# Building a minibinder around a tryptophan on a Lar family protein

A tryptophan on a helix near the target's C-terminus is the centerpiece of this site. Its broad ring offers a surface to pack against, and its backbone offers hydrogen bonds. The target is a Lar family restriction alleviation protein from Bacillota, or possibly one domain of it, and the binder is a helical miniprotein of 88 residues.

Target sequence: MIYCPFCDGQGVINKATIKGTEVILYICDERDTVWKDTDITEDNCDNFESVMNTLGRKALWSELTDVERL

Starting binder sequence: NNRRRRAAAEAAAAGPRVARRFARVLEDPGLSQEENLAEILRIIGLSVSEFSEEQIDRLLRAVMRMRRPGLSDQQKLRIFVTALLAVQ

In silico complex, binder last:
């Protein structure tokens, strides 16, 4: 179980794959904060919308598949 | 949207039975998050097709919060009903 550092112990990190790709994100279930791997810190996060927009996609959880809690 | 509001109120009023049914959906390891949502909506008489893309996003996030450890069946139900009312 890995918790989001921004959510006061409440947000849980999920591993998810962007549909139709092999790109994996680690994403907080409370905020729009993502990480590229399991080294989850306040200093190495990114914004879900920024990442998805860079890939030409909407920042929607319906764009994610194989979502699993760490 | 009167239909969605009524469905939410009826789910809340039914309480333990609906909450247990929601929990059983979330406990099924063979269902994706989208299948979780579709089945939870079906239990209360709604369909995925009744919601916009942005509304589905909000409901999927709620489904994932329902899967957090340590929640009672009733707490899971409350998470979903709250999200459903918020997307009205």
């Amino acid at each position: 179980m890995i918790y989001c550092p921004f959510c006061d112990g409440q947000g849980v990190i999920n591993k998810a794959t962007i549909k139709g790709t092999e790109v994996i994100l680690y994403i907080c279930d409370e905020r729009d904060t993502v990480w590229k791997d399991t080294d989850i810190t306040e200093d190495n996060c990114d914004n879900f919308e920024s990442v998805m927009n860079t890939l030409g996609r909407k920042a929607l959880w319906s764009e994610l598949t194989d979502v699993e809690r760490l | 949207n009167n239909r969605r509001r009524r469905a939410a109120a009826e789910a809340a009023a039914a309480g333990p039975r609906v909450a247990r049914r929601f929990a059983r959906v979330l406990e099924d390891p063979g269902l994706s998050q989208e299948e979780n949502l579709a089945e939870i909506l079906r239990i209360i008489g709604l369909s995925v097709s009744e919601f916009s893309e942005e509304q589905i996003d909000r409901l999927l996030r709620a489904v994932m919060r329902m899967r957090r450890p340590g929640l009672s069946d009733q707490q899971k139900l409350r998470i979903f009903v709250t999200a459903l009312l918020a997307v009205q």

All structures here are predictions, and designs are ranked by a computational score, not by experiment.

The tryptophan is target W61. The binder's fourth helix meets it with D57, L60, R61 and M64, while Q33 and E34 reach the target from the third helix. In the loop after the fourth helix, binder R68 extends to an acidic patch formed by target D29 and E30. Both chains have a leucine at position 60, so watch which L60 is meant.

In the close-ups, the old side chain is gray, the new one orange and the target's residues blue. Where a variant has no confident placement, treat its picture as an illustration only.

## Trial 1: G30N, Q33W and Q74R

Of these binder residues, only Q33 had a steady contact, packing on target V67. G30 lies in a loop and Q74 in the fifth helix.

The variant ranked below the starting design and could not be placed confidently on the target. Tryptophan may be too bulky for position 33, though losing a flexible loop glycine could also matter.

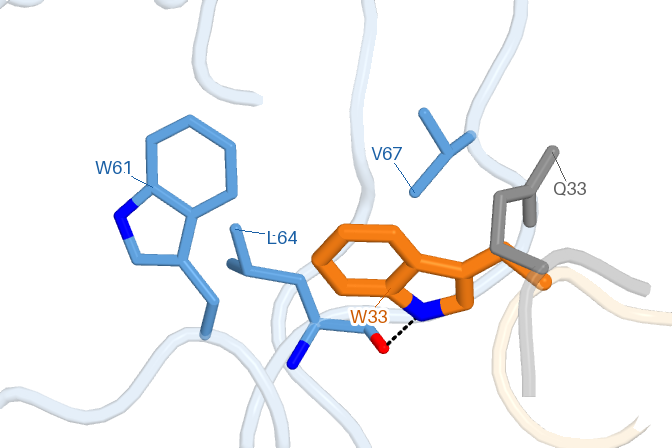
Binder Q33W with target W61, L64 and V67. Only one of the repeated predictions is pictured each time, with dashes for its possible hydrogen bonds; the description keeps to bonds found in a majority of the models.

## Trial 2: E34H, R61H and R65H

Binder E34 formed a salt bridge with target K19. On the fourth helix, R61 paired with target D32 and lay against target W61, while R65 packed on target D29.

The design ranked far worse, with no reliable pose. Histidine is mostly uncharged at neutral pH and much shorter than arginine, so it probably cannot maintain these charge pairs.

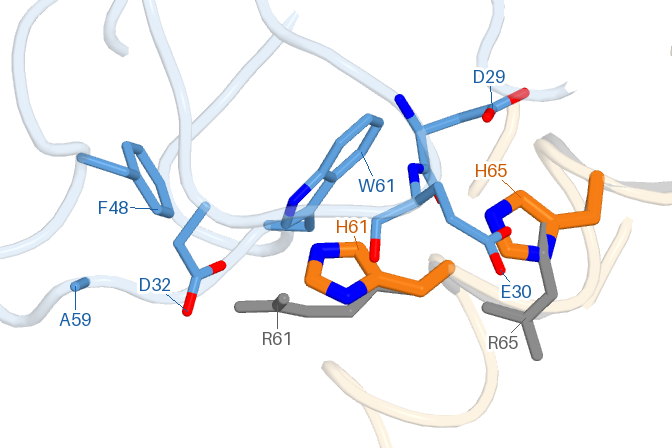
Binder R61H and R65H, overlaid on the earlier pose, with target D29, E30, D32, F48, A59 and W61.

## Trial 3: E34A, L60E and R67P

Binder E34 paired with target K19, binder L60 packed on target W61 and S62, and binder R67 made a backbone hydrogen bond to target R69.

This combination ranked far lower, and its placement was uncertain. Any of the edits could be responsible: alanine removes a charge, glutamate brings one to a ring that leucine had covered, and proline can distort the end of the fourth helix.

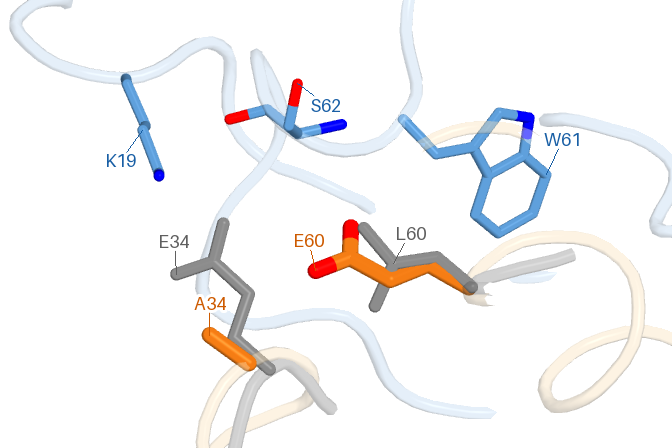
Binder L60E and E34A, overlaid on the earlier pose, with target K19, W61 and S62.

## Trial 4: D57A

Binder D57 packed against target L60 and hydrogen-bonded to the backbone of target W61.

This edit alone ranked far worse and left no confident complex. Alanine suits a helix well, but its methyl group cannot accept a hydrogen bond. Because a backbone partner has little freedom to move, the aspartate's bond may help fix where the whole helix sits.

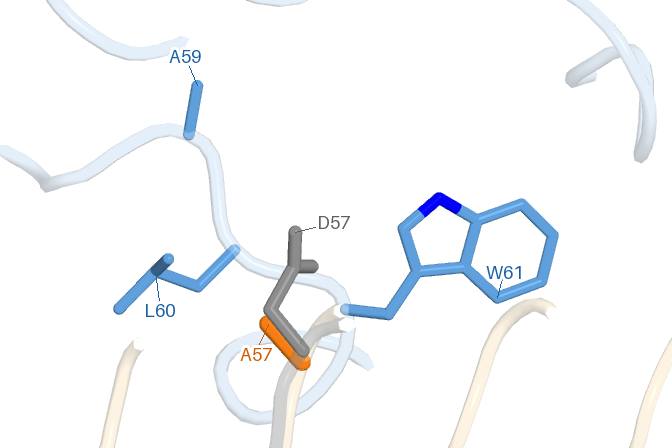
Binder D57A, overlaid on the earlier pose, with target A59, L60 and W61.

## Trial 5: E34D, M64R and R67E

Binder M64 rested on target W61 and V67. Binder E34 held the salt bridge to target K19, and binder R67 the backbone bond to target R69.

The variant fell far below the start, with no dependable contacts to read. Arginine at 64 puts a charge on a hydrophobic patch, a plausible cause, but the shorter acid at 34 and the charge reversal at 67 cannot be excluded.

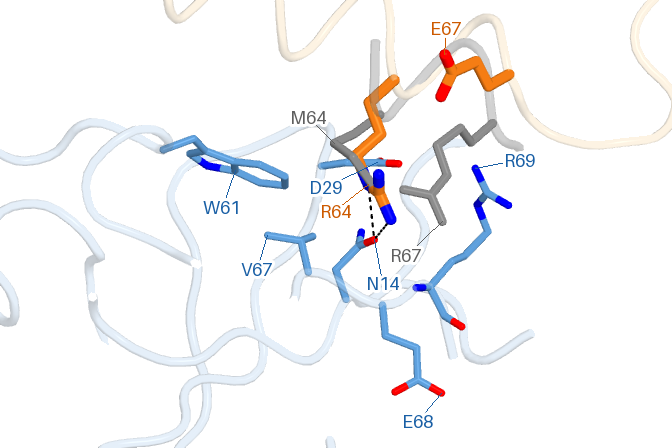
Binder M64R and R67E with target N14, D29, W61, V67, E68 and R69.

## Trial 6: D57M

Here methionine replaces the binder aspartate that touched target L60 and bonded to the backbone of target W61.

The design ranked far worse and had no settled pose. Methionine has ample hydrophobic surface for a neighboring leucine, so the result suggests that packing cannot stand in for the aspartate's polar contact.

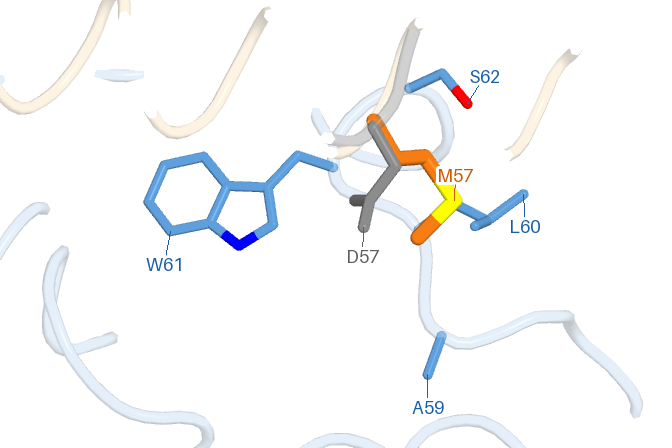
Binder D57M, overlaid on the earlier pose, with target A59, L60, W61 and S62.

## Trial 7: L60S, R61L and R68K

Binder L60 and R61 both packed on target W61, with R61 also pairing with target D32. Binder R68 formed salt bridges with target D29 and E30, packed on target V12 and hydrogen-bonded to the backbone of target Q10.

The ranking dropped steeply, and no confident arrangement emerged. Serine offers little packing surface, and leucine cannot form a salt bridge. Lysine keeps the charge at 68 but lacks arginine's flat guanidinium group, which can engage several partners at once. Each loss may contribute.

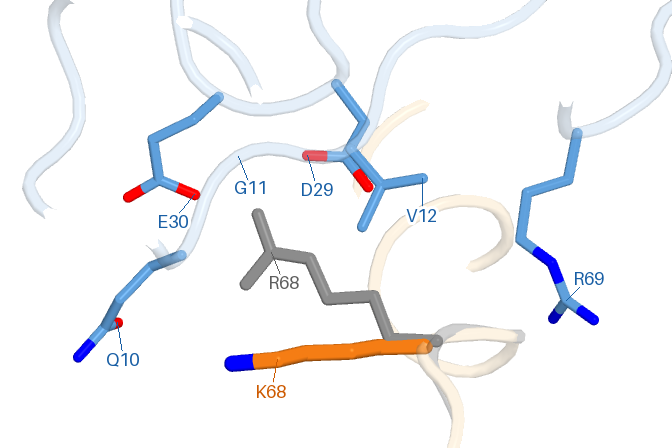
Binder R68K, overlaid on the earlier pose, with target Q10, G11, V12, D29, E30 and R69.

## Trial 8: Q33S, R65G and R68Y

Binder Q33 touched target V67, binder R65 leaned on target D29, and binder R68 linked the acidic patch to target Q10 and V12.

This design ranked far worse, without a trustworthy pose. Removing both arginines probably leaves the acidic patch unpartnered. Glycine may also loosen the fourth helix, and serine may fall short of target V67.

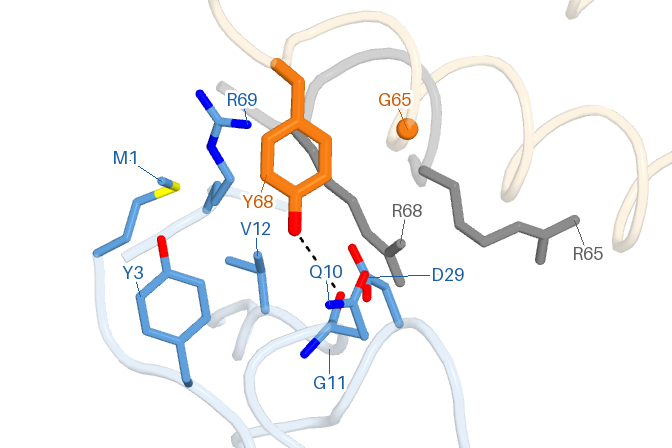
Binder R68Y and R65G with target M1, Y3, Q10, G11, V12, D29 and R69.

## Trial 9: D57E, R65G and P69L

Binder D57 bonded to the backbone of target W61, and binder R65 touched target D29. P69, in the binder's loop, packed on target M1 and R69.

The variant ranked far lower and was not confidently placed. Glutamate keeps the charge at 57, but its extra carbon could misalign the hydrogen bond. That remains tentative, since adding glycine and removing proline both make the backbone more flexible.

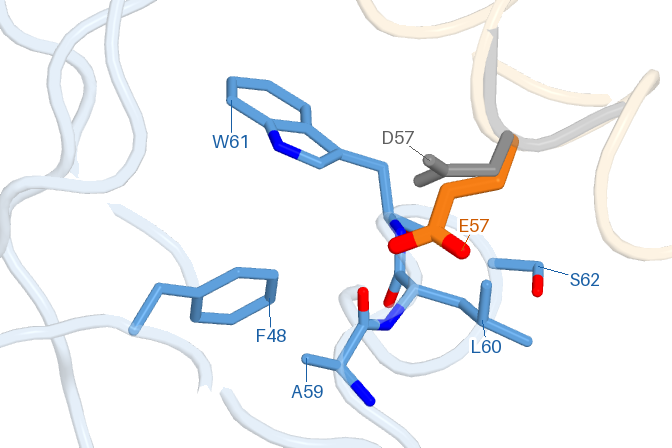
Binder D57E, overlaid on the earlier pose, with target F48, A59, L60, W61 and S62.

## Trial 10: D57Y

Tyrosine takes the place of binder D57, which sat against target L60 and the backbone of target W61.

It ranked far worse, leaving the interface unresolved. Tyrosine can hydrogen-bond, but its hydroxyl lies at the far end of a large ring. Together with the alanine and methionine results, this suggests that the position favors a short, acidic acceptor.

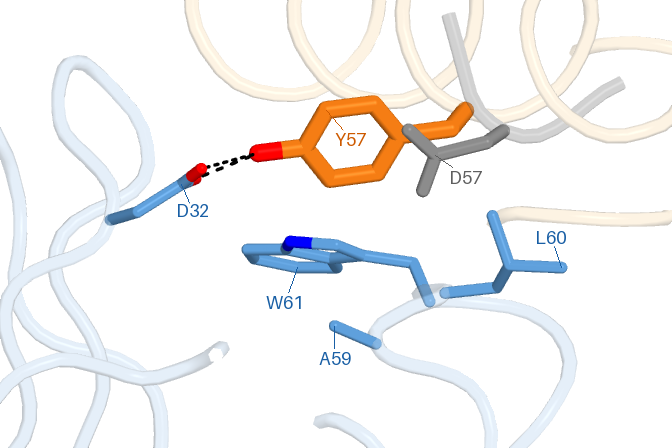
Binder D57Y with target D32, A59, L60 and W61.

## Trial 11: R61M, R65K and R68M

These binder arginines all faced acids: R61 met target D32, R65 met target D29, and R68 met target D29 and E30.

The design ranked far below the start, with no reliable placement. Methionine mimics arginine's hydrocarbon stem but has no charged tip. The likely cost is the salt bridges from 61 and 68, which a lysine at 65 apparently cannot make up for.

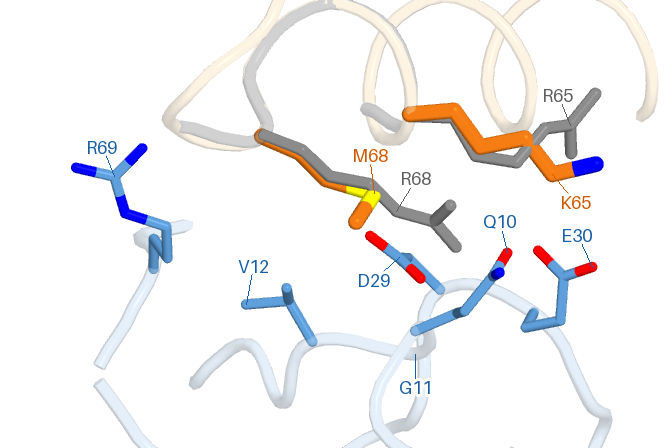
Binder R68M and R65K, overlaid on the earlier pose, with target Q10, G11, V12, D29, E30 and R69.

## Trial 12: Q33F, E53V and L60V

E53, early in the binder's fourth helix, packed on target K58 and L60 and formed a salt bridge with that lysine. Binder Q33 touched target V67, and binder L60 covered target W61 and S62.

The result ranked far worse and gave no confident pose. Valine removes the charge at 53, shortens the reach at 60 and favors helices less than either original residue. These possible costs cannot be separated from the effect of phenylalanine.

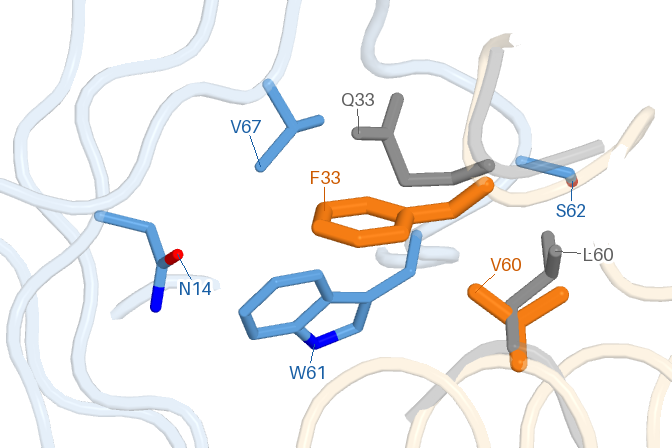
Binder Q33F and L60V with target N14, W61, S62 and V67.

## Trial 13: Q33H

Histidine replaces binder Q33, whose only steady contact was packing on target V67.

The design ranked far better and became the running best. H33 still packs on target V67 and adds a hydrogen bond to the backbone of target W61. Its compact, rigid ring probably presents a polar nitrogen at a suitable distance while also supplying a packing surface. Elsewhere, binder R65 stopped packing on target D29, so that contact appears dispensable.

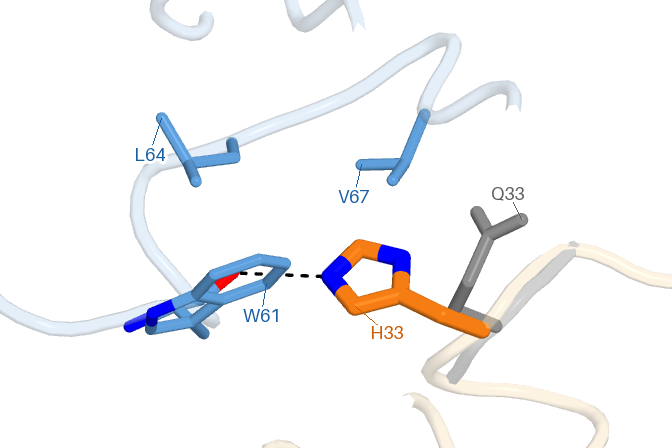
Binder Q33H with target W61, L64 and V67.

## Trial 14: A14S, V18A and H33W

Binder H33 bonded to the backbone of target W61 and packed on target V67. Neither A14, in a binder loop, nor V18, in the second helix, touched the target consistently.

This variant ranked far below the H33 design, and its pose was uncertain. As in trial 1, tryptophan may crowd the site, although trimming V18 could instead disturb the binder's own fold.

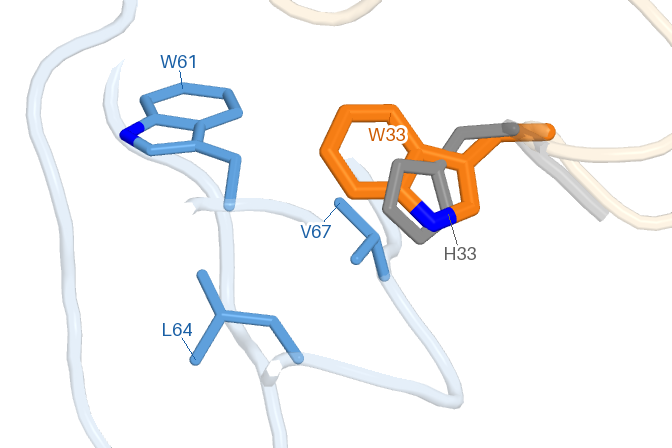
Binder H33W with target W61, L64 and V67.

## Trial 15: E10R, E34N and L84V

Binder E34 paired with target K19. E10 and L84, in the binder's first and fifth helices, had no lasting target contacts.

The design ranked worse. N34 only grazes target K19, S62 and L64, while binder H33 picks up packing on target L64. Losing the salt bridge is the most visible explanation, though the other edits may contribute. The complex can evidently still be predicted without that charge pair.

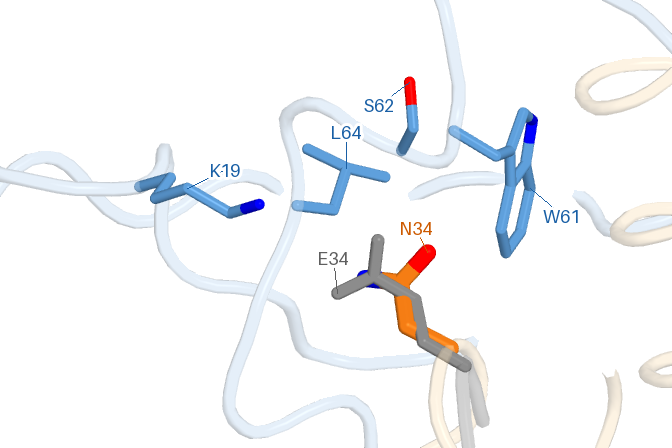
Binder E34N with target K19, W61, S62 and L64.

## Trial 16: H33V

Valine replaces the binder histidine that packed on target V67 and bonded to the backbone of target W61.

This single change ranked far worse, with no confident placement. The missing hydrogen bond is unlikely to be the whole story, because the starting glutamine held a pose without it. Valine is also short and branched close to the backbone, so it may fail to reach target V67.

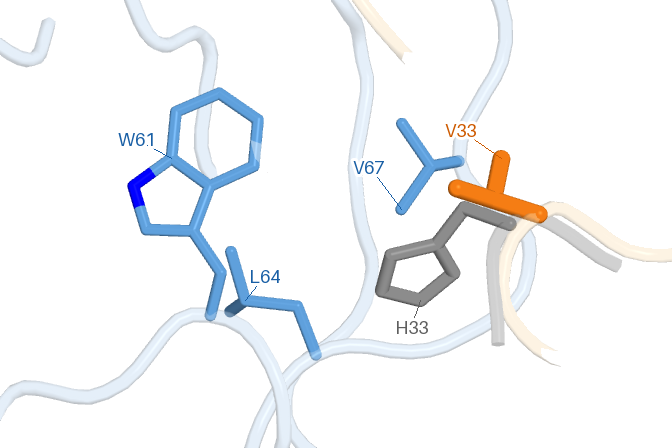
Binder H33V with target W61, L64 and V67.

## Trial 17: R68L

Binder R68 paired with target D29 and E30, lay on target V12 and bonded to the backbone of target Q10.

Leucine ranked far worse, and no dependable complex was predicted. It might preserve some packing, but its side chain supplies neither charge nor hydrogen bonds. With no accompanying edits, this is the clearest evidence that the loop arginine matters, probably through its polar tip.

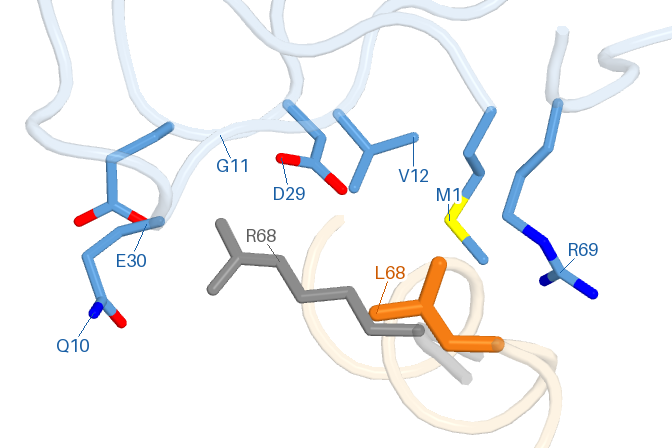
Binder R68L with target M1, Q10, G11, V12, D29, E30 and R69.

## Trial 18: A14D, H33F and E34Q

Binder H33 engaged target V67 and the backbone of target W61, and binder E34 paired with target K19. Binder A14 had no regular partner on the target.

The variant ranked below the running best. F33 packs on target W61 and V67 without the hydrogen bond, and Q34 trades the salt bridge for a bond to the backbone of target L64. Binder R65 again touches target D29. A phenyl ring therefore fits at 33, but the new contacts seem not to repay those lost.

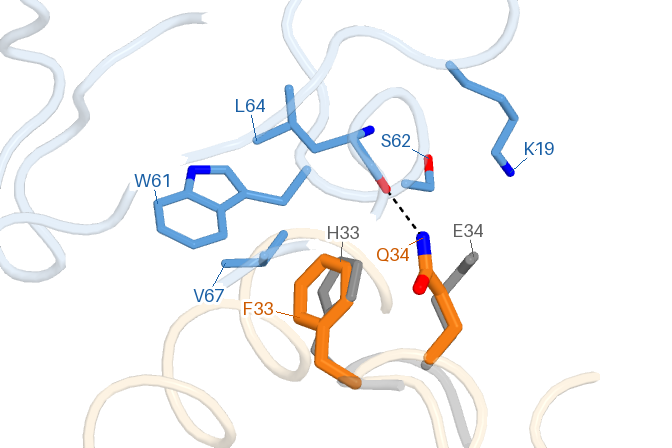
Binder H33F and E34Q with target K19, W61, S62, L64 and V67.

## Trial 19: I43T, M64V and L85E

Binder M64 packed on target W61 and V67. I43 and L85, in the binder's third and fifth helices, made no steady contact with the target.

The design ranked far better and took the lead. V64 packs on the same target residues, binder R65 regains its contact with target D29, and T43 and E85 stay off the interface. The contacts do not explain so large a rise. A smaller, less flexible side chain at 64 may seat more neatly, or the polar substitutions may help the binder itself, but no edit can be credited alone.

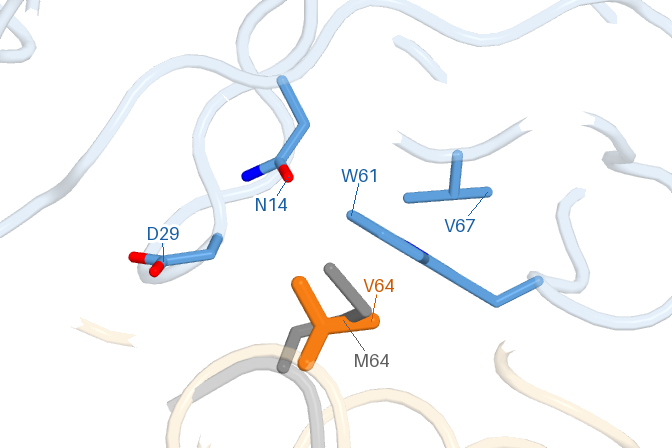
Binder M64V with target N14, D29, W61 and V67.

## The final design

The best design overall came from trial 19 and carries Q33H, I43T, M64V and L85E. It ranked far above the start, and its predicted interface is confident. It retains the starting pattern of contacts and adds hydrogen bonds from binder H33 to the backbone of target W61 and from binder R67 to the backbone of target V67.

Final binder sequence: NNRRRRAAAEAAAAGPRVARRFARVLEDPGLSHEENLAEILRTIGLSVSEFSEEQIDRLLRAVVRMRRPGLSDQQKLRIFVTALEAVQ

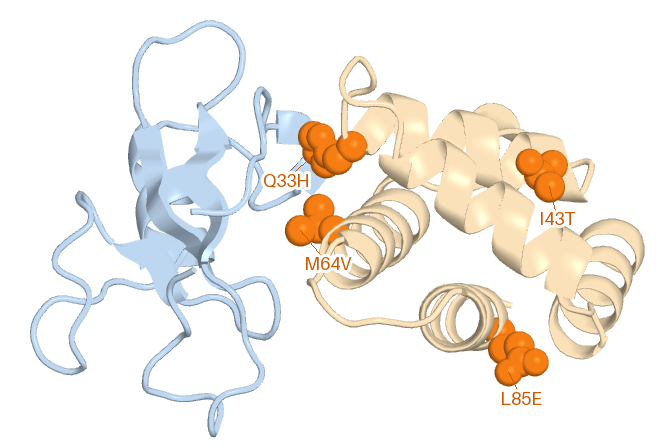
The whole final complex, with the target in pale blue, the binder in pale orange and side chains that differ from the start as orange spheres.

## What this target wants from a binder

The predictions favor a binder that both packs around target W61 and bonds to its backbone. Single edits support aspartate at binder position 57, where alanine, methionine and tyrosine all ranked far lower, and histidine at 33, which outranked glutamine and valine. Hydrophobic side chains complete the packing, with leucine at 60 and valine or methionine at 64. Designs with a charge at either position ranked poorly, though always alongside other edits.

Around this center, the predictions favor complementary charges. Arginine at binder position 68, facing target D29 and E30, has the most direct support. The best design also pairs binder R61 with target D32, binder E34 with target K19 and binder E53 with target K58, although none of these was tested alone.

The changes most clearly to avoid are hydrophobic replacements for binder D57 or R68, and valine at 33. The combined edits also counsel against tryptophan at 33, glycine or proline in the fourth helix, and stripping positive charge from the face that meets the target's acidic loop.